The target is a LysR-family regulatory helix-turn-helix protein from Acinetobacter bohemicus.

Target sequence: MQLNALRYFVMVATTGSFAATAKHFQVPPSSVSRFISGLEQEIGQQLFYRNTRSVRLTEIGENTMSKLGMYLILLISLTSRLQVRVLV

Starting nanobody, numbered sequentially along the chain: QVQLQESGGGLVQPGGSLRLSCAASGSISSDLNMGWYRQPPGKQREWVATIYSSGLLLYADSVKGRFAISRDNAKNTVYLQMNDLKPEDTAVYYCNAFRRGVRSWGQGTQVTVSS

Here is the predicted structure of the unmutated complex.
Amino acid sequence: MQLNALRYFVMVATTGSFAATAKHFQVPPSSVSRFISGLEQEIGQQLFYRNTRSVRLTEIGENTMSKLGMYLILLISLTSRLQVRVLV
Amino acid sequence: QVQLQESGGGLVQPGGSLRLSCAASGSISSDLNMGWYRQPPGKQREWVATIYSSGLLLYADSVKGRFAISRDNAKNTVYLQMNDLKPEDTAVYYCNAFRRGVRSWGQGTQVTVSS
């Protein structure tokens, strides 16, 4: 799993925008899309609906974001000696 | 649906602090996520910070360590504490709320850091 794919997923979910995500990471929008599609292929599930006017998470996408959020909160709360980098 | 009203903007010297507030009203659900964006003069709107209903906090690199987002669920209000302000923080700051792909925006509050 590409680390950048998770970073891009979290930021697209947060901003609702592939373009805003690409601007944030200073990469082409096609790279954001490609990495997220690669992640979807690896897990065998879509995370975003295709062919919609707005960027929308699928139910799997919502669950994935929720689980990642809980994991990140837990890591931050448990690692007083470590700087846990937020994937954004 | 969800209505957002920002307050707390103003003029401040470099190194100063401001606290922005955003009161939410209307159809508020427990899974509502909230955040802040800003639009500097002549530039596109950019993401600043988000607080998820789970408590997850996310910050843009340019503000990490200087800004802190927080939320008072009893008041349906999100705050942005802005410390060590710099001229490049000058922008209209917009409150944002979102749930399941539906997004709402406030009207914005002007923050000006004198150069």

All structures and binding outcomes here are computed predictions, with no affinity measurements behind them.

Problem: What happens when the binder takes Leu56 to Ile in CDR2 and Arg100 to Asp in CDR3?

Solution: The mutant badly underperforms the starting design in silico. Leu56 originally rests against target Leu72 and Ile73, while Arg100 grazes target Glu62. Ile may fit that greasy patch less well, and Asp may repel the glutamate, but the mutant cannot be placed reliably. The starting sequence remains the working design.

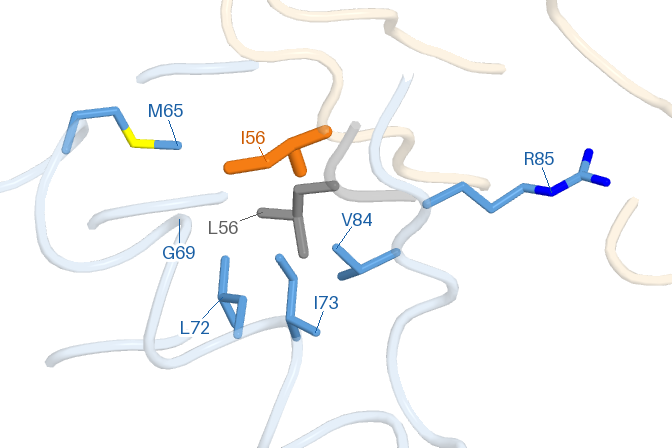
Leu56 to Ile near target Leu72 and Ile73, with the old side chain gray, the new one orange and target residues blue. Throughout, dashed lines are the polar contacts of just the one model drawn; a bond that most other predictions lack is treated as absent in the text.

Problem: How do Leu58 to Ile and Tyr59 to Phe, both in CDR2, fare?

Solution: The modelled interaction gets much weaker. Binder residue 58 trades target Thr14 for Leu82, and residue 59, previously unengaged, makes a backbone hydrogen bond with target Gln83. These distant new partners suggest a shifted binding mode. Neither mutation is kept.

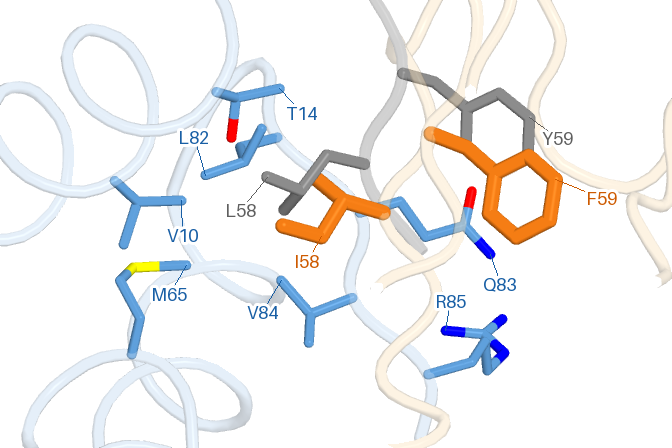
Leu58 to Ile and Tyr59 to Phe, with target Thr14, Leu82 and Gln83.

Problem: What does Arg103 to Trp do in CDR3?

Solution: It is predicted to diminish binding sharply, and is dropped. Arg103 hydrogen-bonds to the backbone of target Ala13 and Thr14 and leans on Thr15. Backbone carbonyls at a helix end suit a flexible, positive donor, which Trp probably cannot replace. No dependable pose emerges.

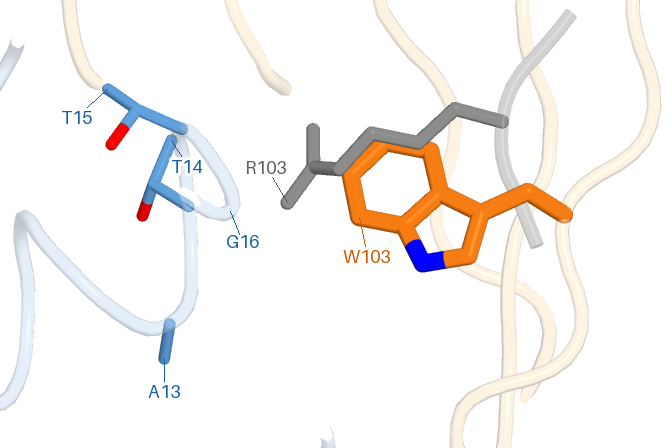
Arg103 to Trp beside target Ala13, Thr14, Thr15 and Gly16.

Problem: What about Leu56 to Tyr together with Arg103 to Leu?

Solution: This is a far poorer predicted binder, with an uncertain placement, and is discarded. Leu cannot supply the arginine's hydrogen bonds, and Tyr may crowd target Leu72 and Ile73. Either could be responsible.

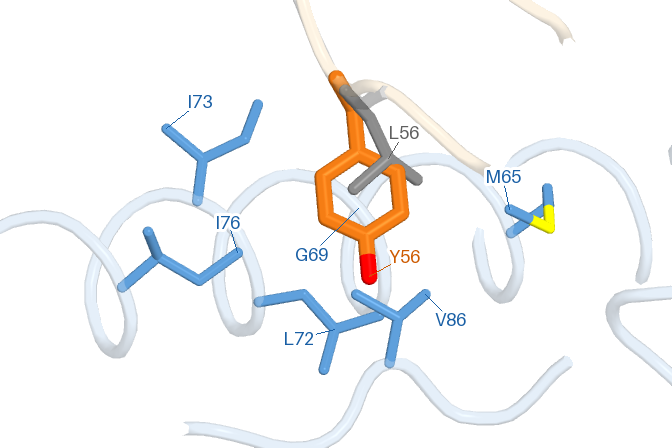
Leu56 to Tyr, overlaid on the earlier pose, near target Leu72 and Ile73.

Problem: What follows from Gly55 to Leu in CDR2?

Solution: It is expected to hurt a great deal, so Gly stays. Gly55 only brushes target Ile73, and the mutant has no trustworthy pose. The loop may need glycine's backbone freedom, or lack room for a side chain.

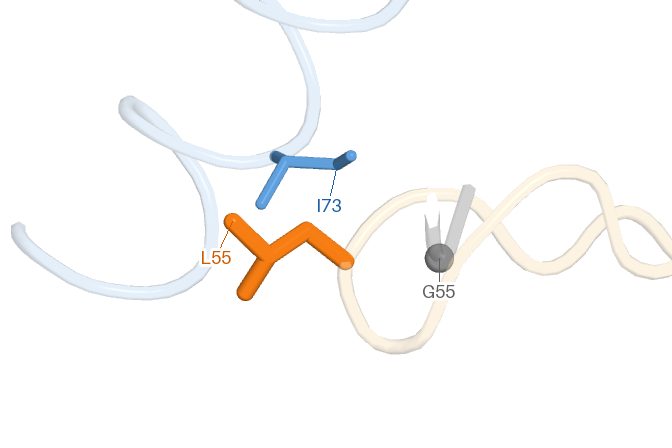
Gly55 to Leu, overlaid on the earlier pose, beside target Ile73.

Problem: How does Asn33 to Phe in CDR1 compare?

Solution: The mutant outperforms the working design in silico and replaces it. Asn33 has no lasting contact, whereas Phe lies against target Thr14, plausibly covering its methyl group. Binder Leu32 also gains target Met65 and Ser66, and binder Ser54 gains target Gly69. In exchange, binder Tyr52 and Phe98 stop packing against target Thr14, and binder Trp47 leaves target His24.

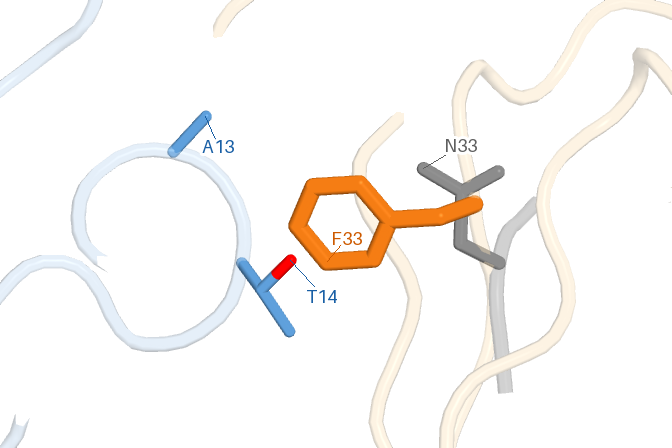
Asn33 to Phe with target Ala13 and Thr14.

Problem: What is the effect of Phe98 to Tyr and Arg100 to Lys in CDR3?

Solution: The pair is predicted to boost binding, and both enter the working design. Phe98 by now sits against target Leu57 and Glu62. Tyr keeps the Leu57 contact and adds a hydrogen bond to its backbone, while Lys100 gives up the arginine's faint touch on target Glu62. Binder Lys64 also moves away from the like-charged target Arg85. The new hydroxyl is a plausible cause, though it is not tested alone.

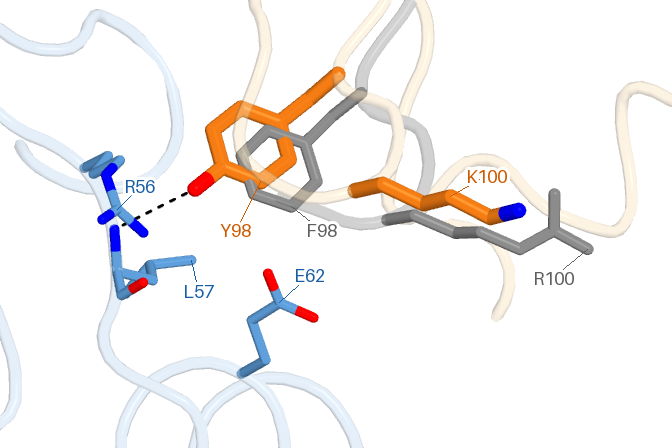
Phe98 to Tyr and Arg100 to Lys near target Arg56, Leu57 and Glu62.

Problem: What do Leu57 to Phe and Leu58 to Tyr do in the binder's CDR2?

Solution: They make a much poorer predicted binder and are not retained. Residue 57 loses its light contact with target Val84, and residue 58 moves from target Val88, its current partner, to Met11. Binder Trp47 loses target Thr14, and binder Tyr52 loses its hydrogen bond to the Thr14 backbone. The larger rings may disturb the fit around that threonine.

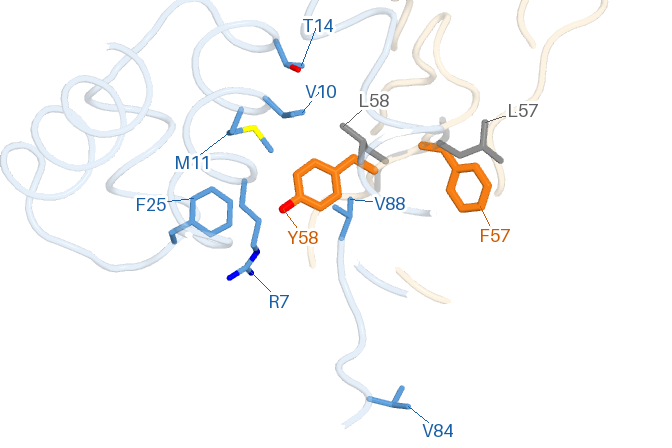
Leu57 to Phe and Leu58 to Tyr, with target Met11, Thr14, Val84 and Val88.

Problem: How does the binder respond to Gly55 to Glu with Tyr98 to Gln?

Solution: The modelled interaction weakens greatly, and both are set aside. No reliable pose is found. Gln lacks the ring that meets target Leu57, and Glu both replaces the glycine and brings charge near the nonpolar target Ile73, so either may contribute.

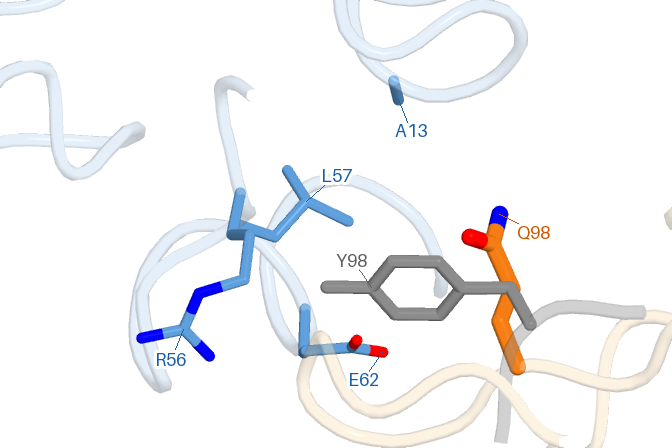
Tyr98 to Gln near target Arg56, Leu57 and Glu62.

Problem: And Leu58 to His with Tyr98 to Arg?

Solution: This mutant underperforms by a wide margin in silico, leaving the working design unchanged. More polar side chains replace those that meet target Val88 and Leu57, which may cost hydrophobic contact. The pose is too uncertain to confirm this.

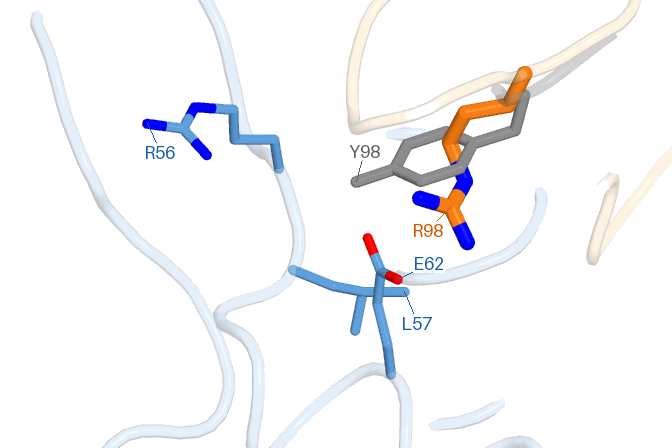
Tyr98 to Arg, overlaid on the earlier pose, near target Arg56, Leu57 and Glu62.

Problem: What comes of Thr50 to Phe in CDR2?

Solution: The mutation is expected to hurt considerably and is rejected. Both side chains touch target Thr14, but with Phe present, binder Trp47 loses that residue and binder Tyr52 loses its bond to the Thr14 backbone. The bulky ring probably displaces its neighbours.

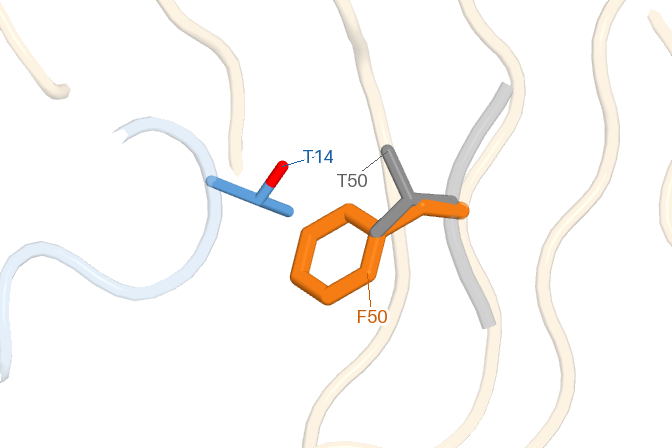
Thr50 to Phe beside target Thr14.

Problem: What does Tyr52 to Glu change in CDR2?

Solution: It is predicted to diminish binding, so Tyr stays. The tyrosine hydrogen-bonds to both the side chain and backbone of target Thr14 and rests on Met65. Glu merely skims target Met65, Ser66 and Gly69. A new bond from binder Ser54 to the target Ser66 backbone apparently does not compensate.

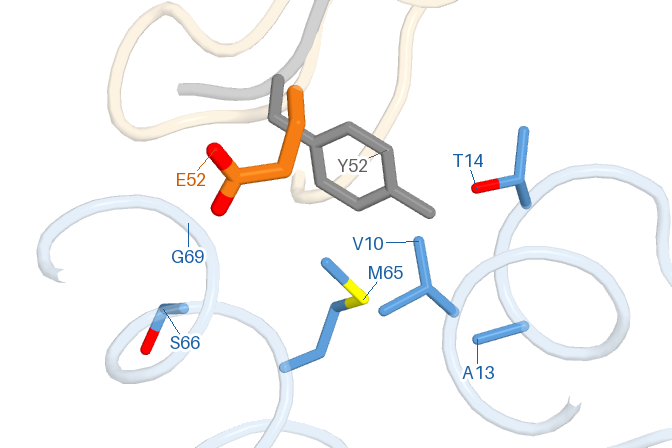
Tyr52 to Glu with target Thr14, Met65, Ser66 and Gly69.

Problem: How do Leu32 to Tyr in CDR1 and Gly55 to Met fare?

Solution: Predicted binding falls steeply, and neither is adopted. Leu32 lies at the fringe of target Leu57, Glu62 and Ser66, and the mutant cannot be positioned with confidence. The result fits a need for Gly55, although Tyr32 could also interfere.

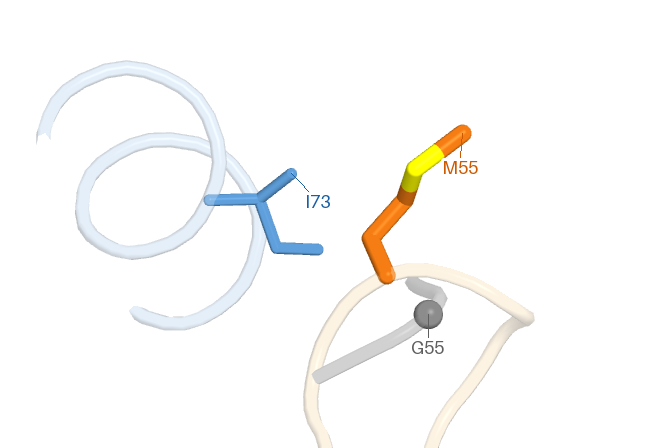
Gly55 to Met, overlaid on the earlier pose, beside target Ile73.

Problem: What happens with Tyr52 to Gln and Leu56 to Ile?

Solution: The modelled interaction is far weaker, and the mutant is dropped. Gln loses the hydrogen bonds to target Thr14 and only grazes Met65. Residue 56 leaves target Gly69, Leu72 and Ile73 for Met70 and Val84, and binder Ser54 loses target Gly69. CDR2 seems to slip out of its seat.

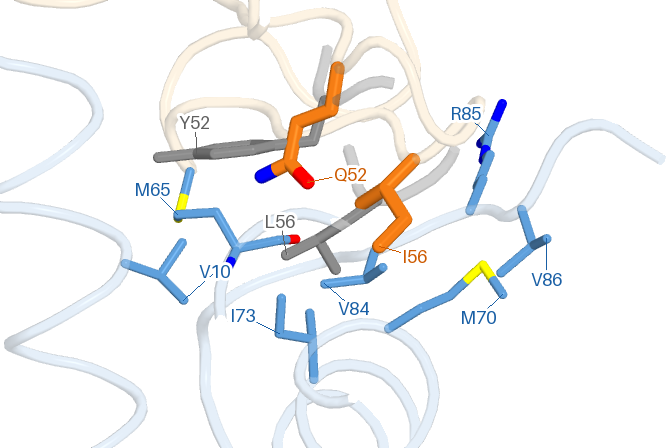
Tyr52 to Gln and Leu56 to Ile, with target Met65, Met70, Ile73 and Val84.

Problem: What about the binder's Leu57 to His alone?

Solution: It underperforms in silico and is not carried forward. A glancing contact with target Val84 becomes one with Arg85, which explains little. The cost may be indirect, as binder Tyr52 loses its bond to the target Thr14 backbone and binder Leu56 loses target Gly69.

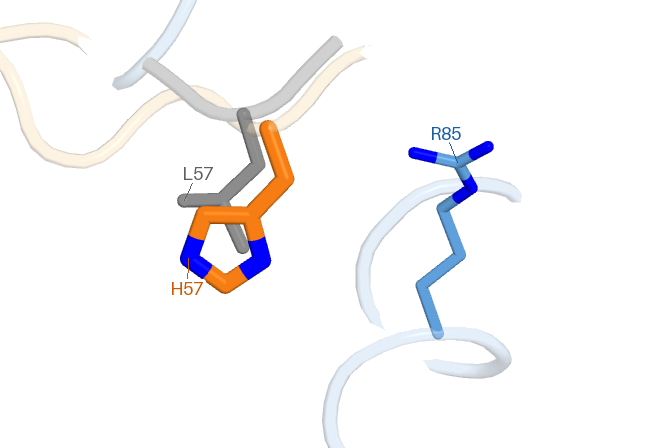
Leu57 to His beside target Arg85.

Problem: What results from Phe33 to Leu in CDR1 with Ser53 to Arg in CDR2?

Solution: This is a better predicted binder, and it becomes the working design. Ser53 has no steady partner, while the longer Arg reaches target Ser66 and hydrogen-bonds to it. Leu33 touches target Ala13 and Thr14 more lightly than Phe does, and binder Arg103 gains target Gly16. The new bond may outweigh the lighter packing, but the two mutations cannot be judged separately.

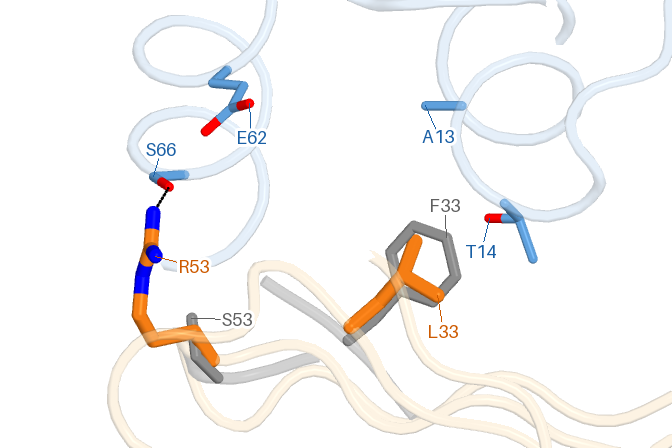
Phe33 to Leu and Ser53 to Arg, with target Ala13, Thr14, Glu62 and Ser66.

That mutant is the best design overall, far outperforming the start in silico with a confidently modelled interface. It carries Asn33 to Leu, Ser53 to Arg, Phe98 to Tyr and Arg100 to Lys.

Final sequence: QVQLQESGGGLVQPGGSLRLSCAASGSISSDLLMGWYRQPPGKQREWVATIYRSGLLLYADSVKGRFAISRDNAKNTVYLQMNDLKPEDTAVYYCNAYRKGVRSWGQGTQVTVSS

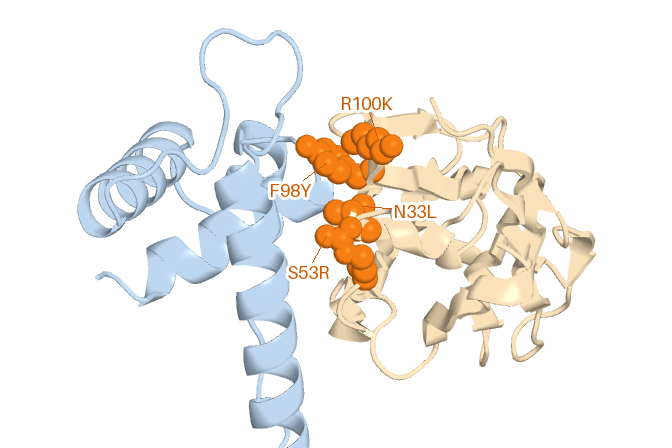
The final complex, target pale blue and binder pale orange, with side chains that differ from the start as orange spheres.

The predictions favor a binder that surrounds target Thr14. The binder's Trp47 and a compact Thr50 pack against it, while Tyr37, Tyr52 and Arg103 supply hydrogen bonds. Tyr52 also offers a ring to target Met65, and Arg103 suits the backbone at the helix end. A nonpolar residue at binder position 33 appears useful nearby.

Around this centre, the models favor leucines at binder positions 56 and 58, the first against target Gly69, Leu72 and Ile73 and the second against Val88. They also favor Tyr98 for packing and hydrogen bonding at target Leu57, and Arg53 for reaching target Ser66. Evidence for these four positions comes only from paired mutations.

The predictions argue against adding bulk at binder position 50, replacing Gly55 or the binder's Leu57, and giving up Tyr52 or Arg103. Above all, they disfavor new contacts that come at the expense of the hydrogen bonds to target Thr14.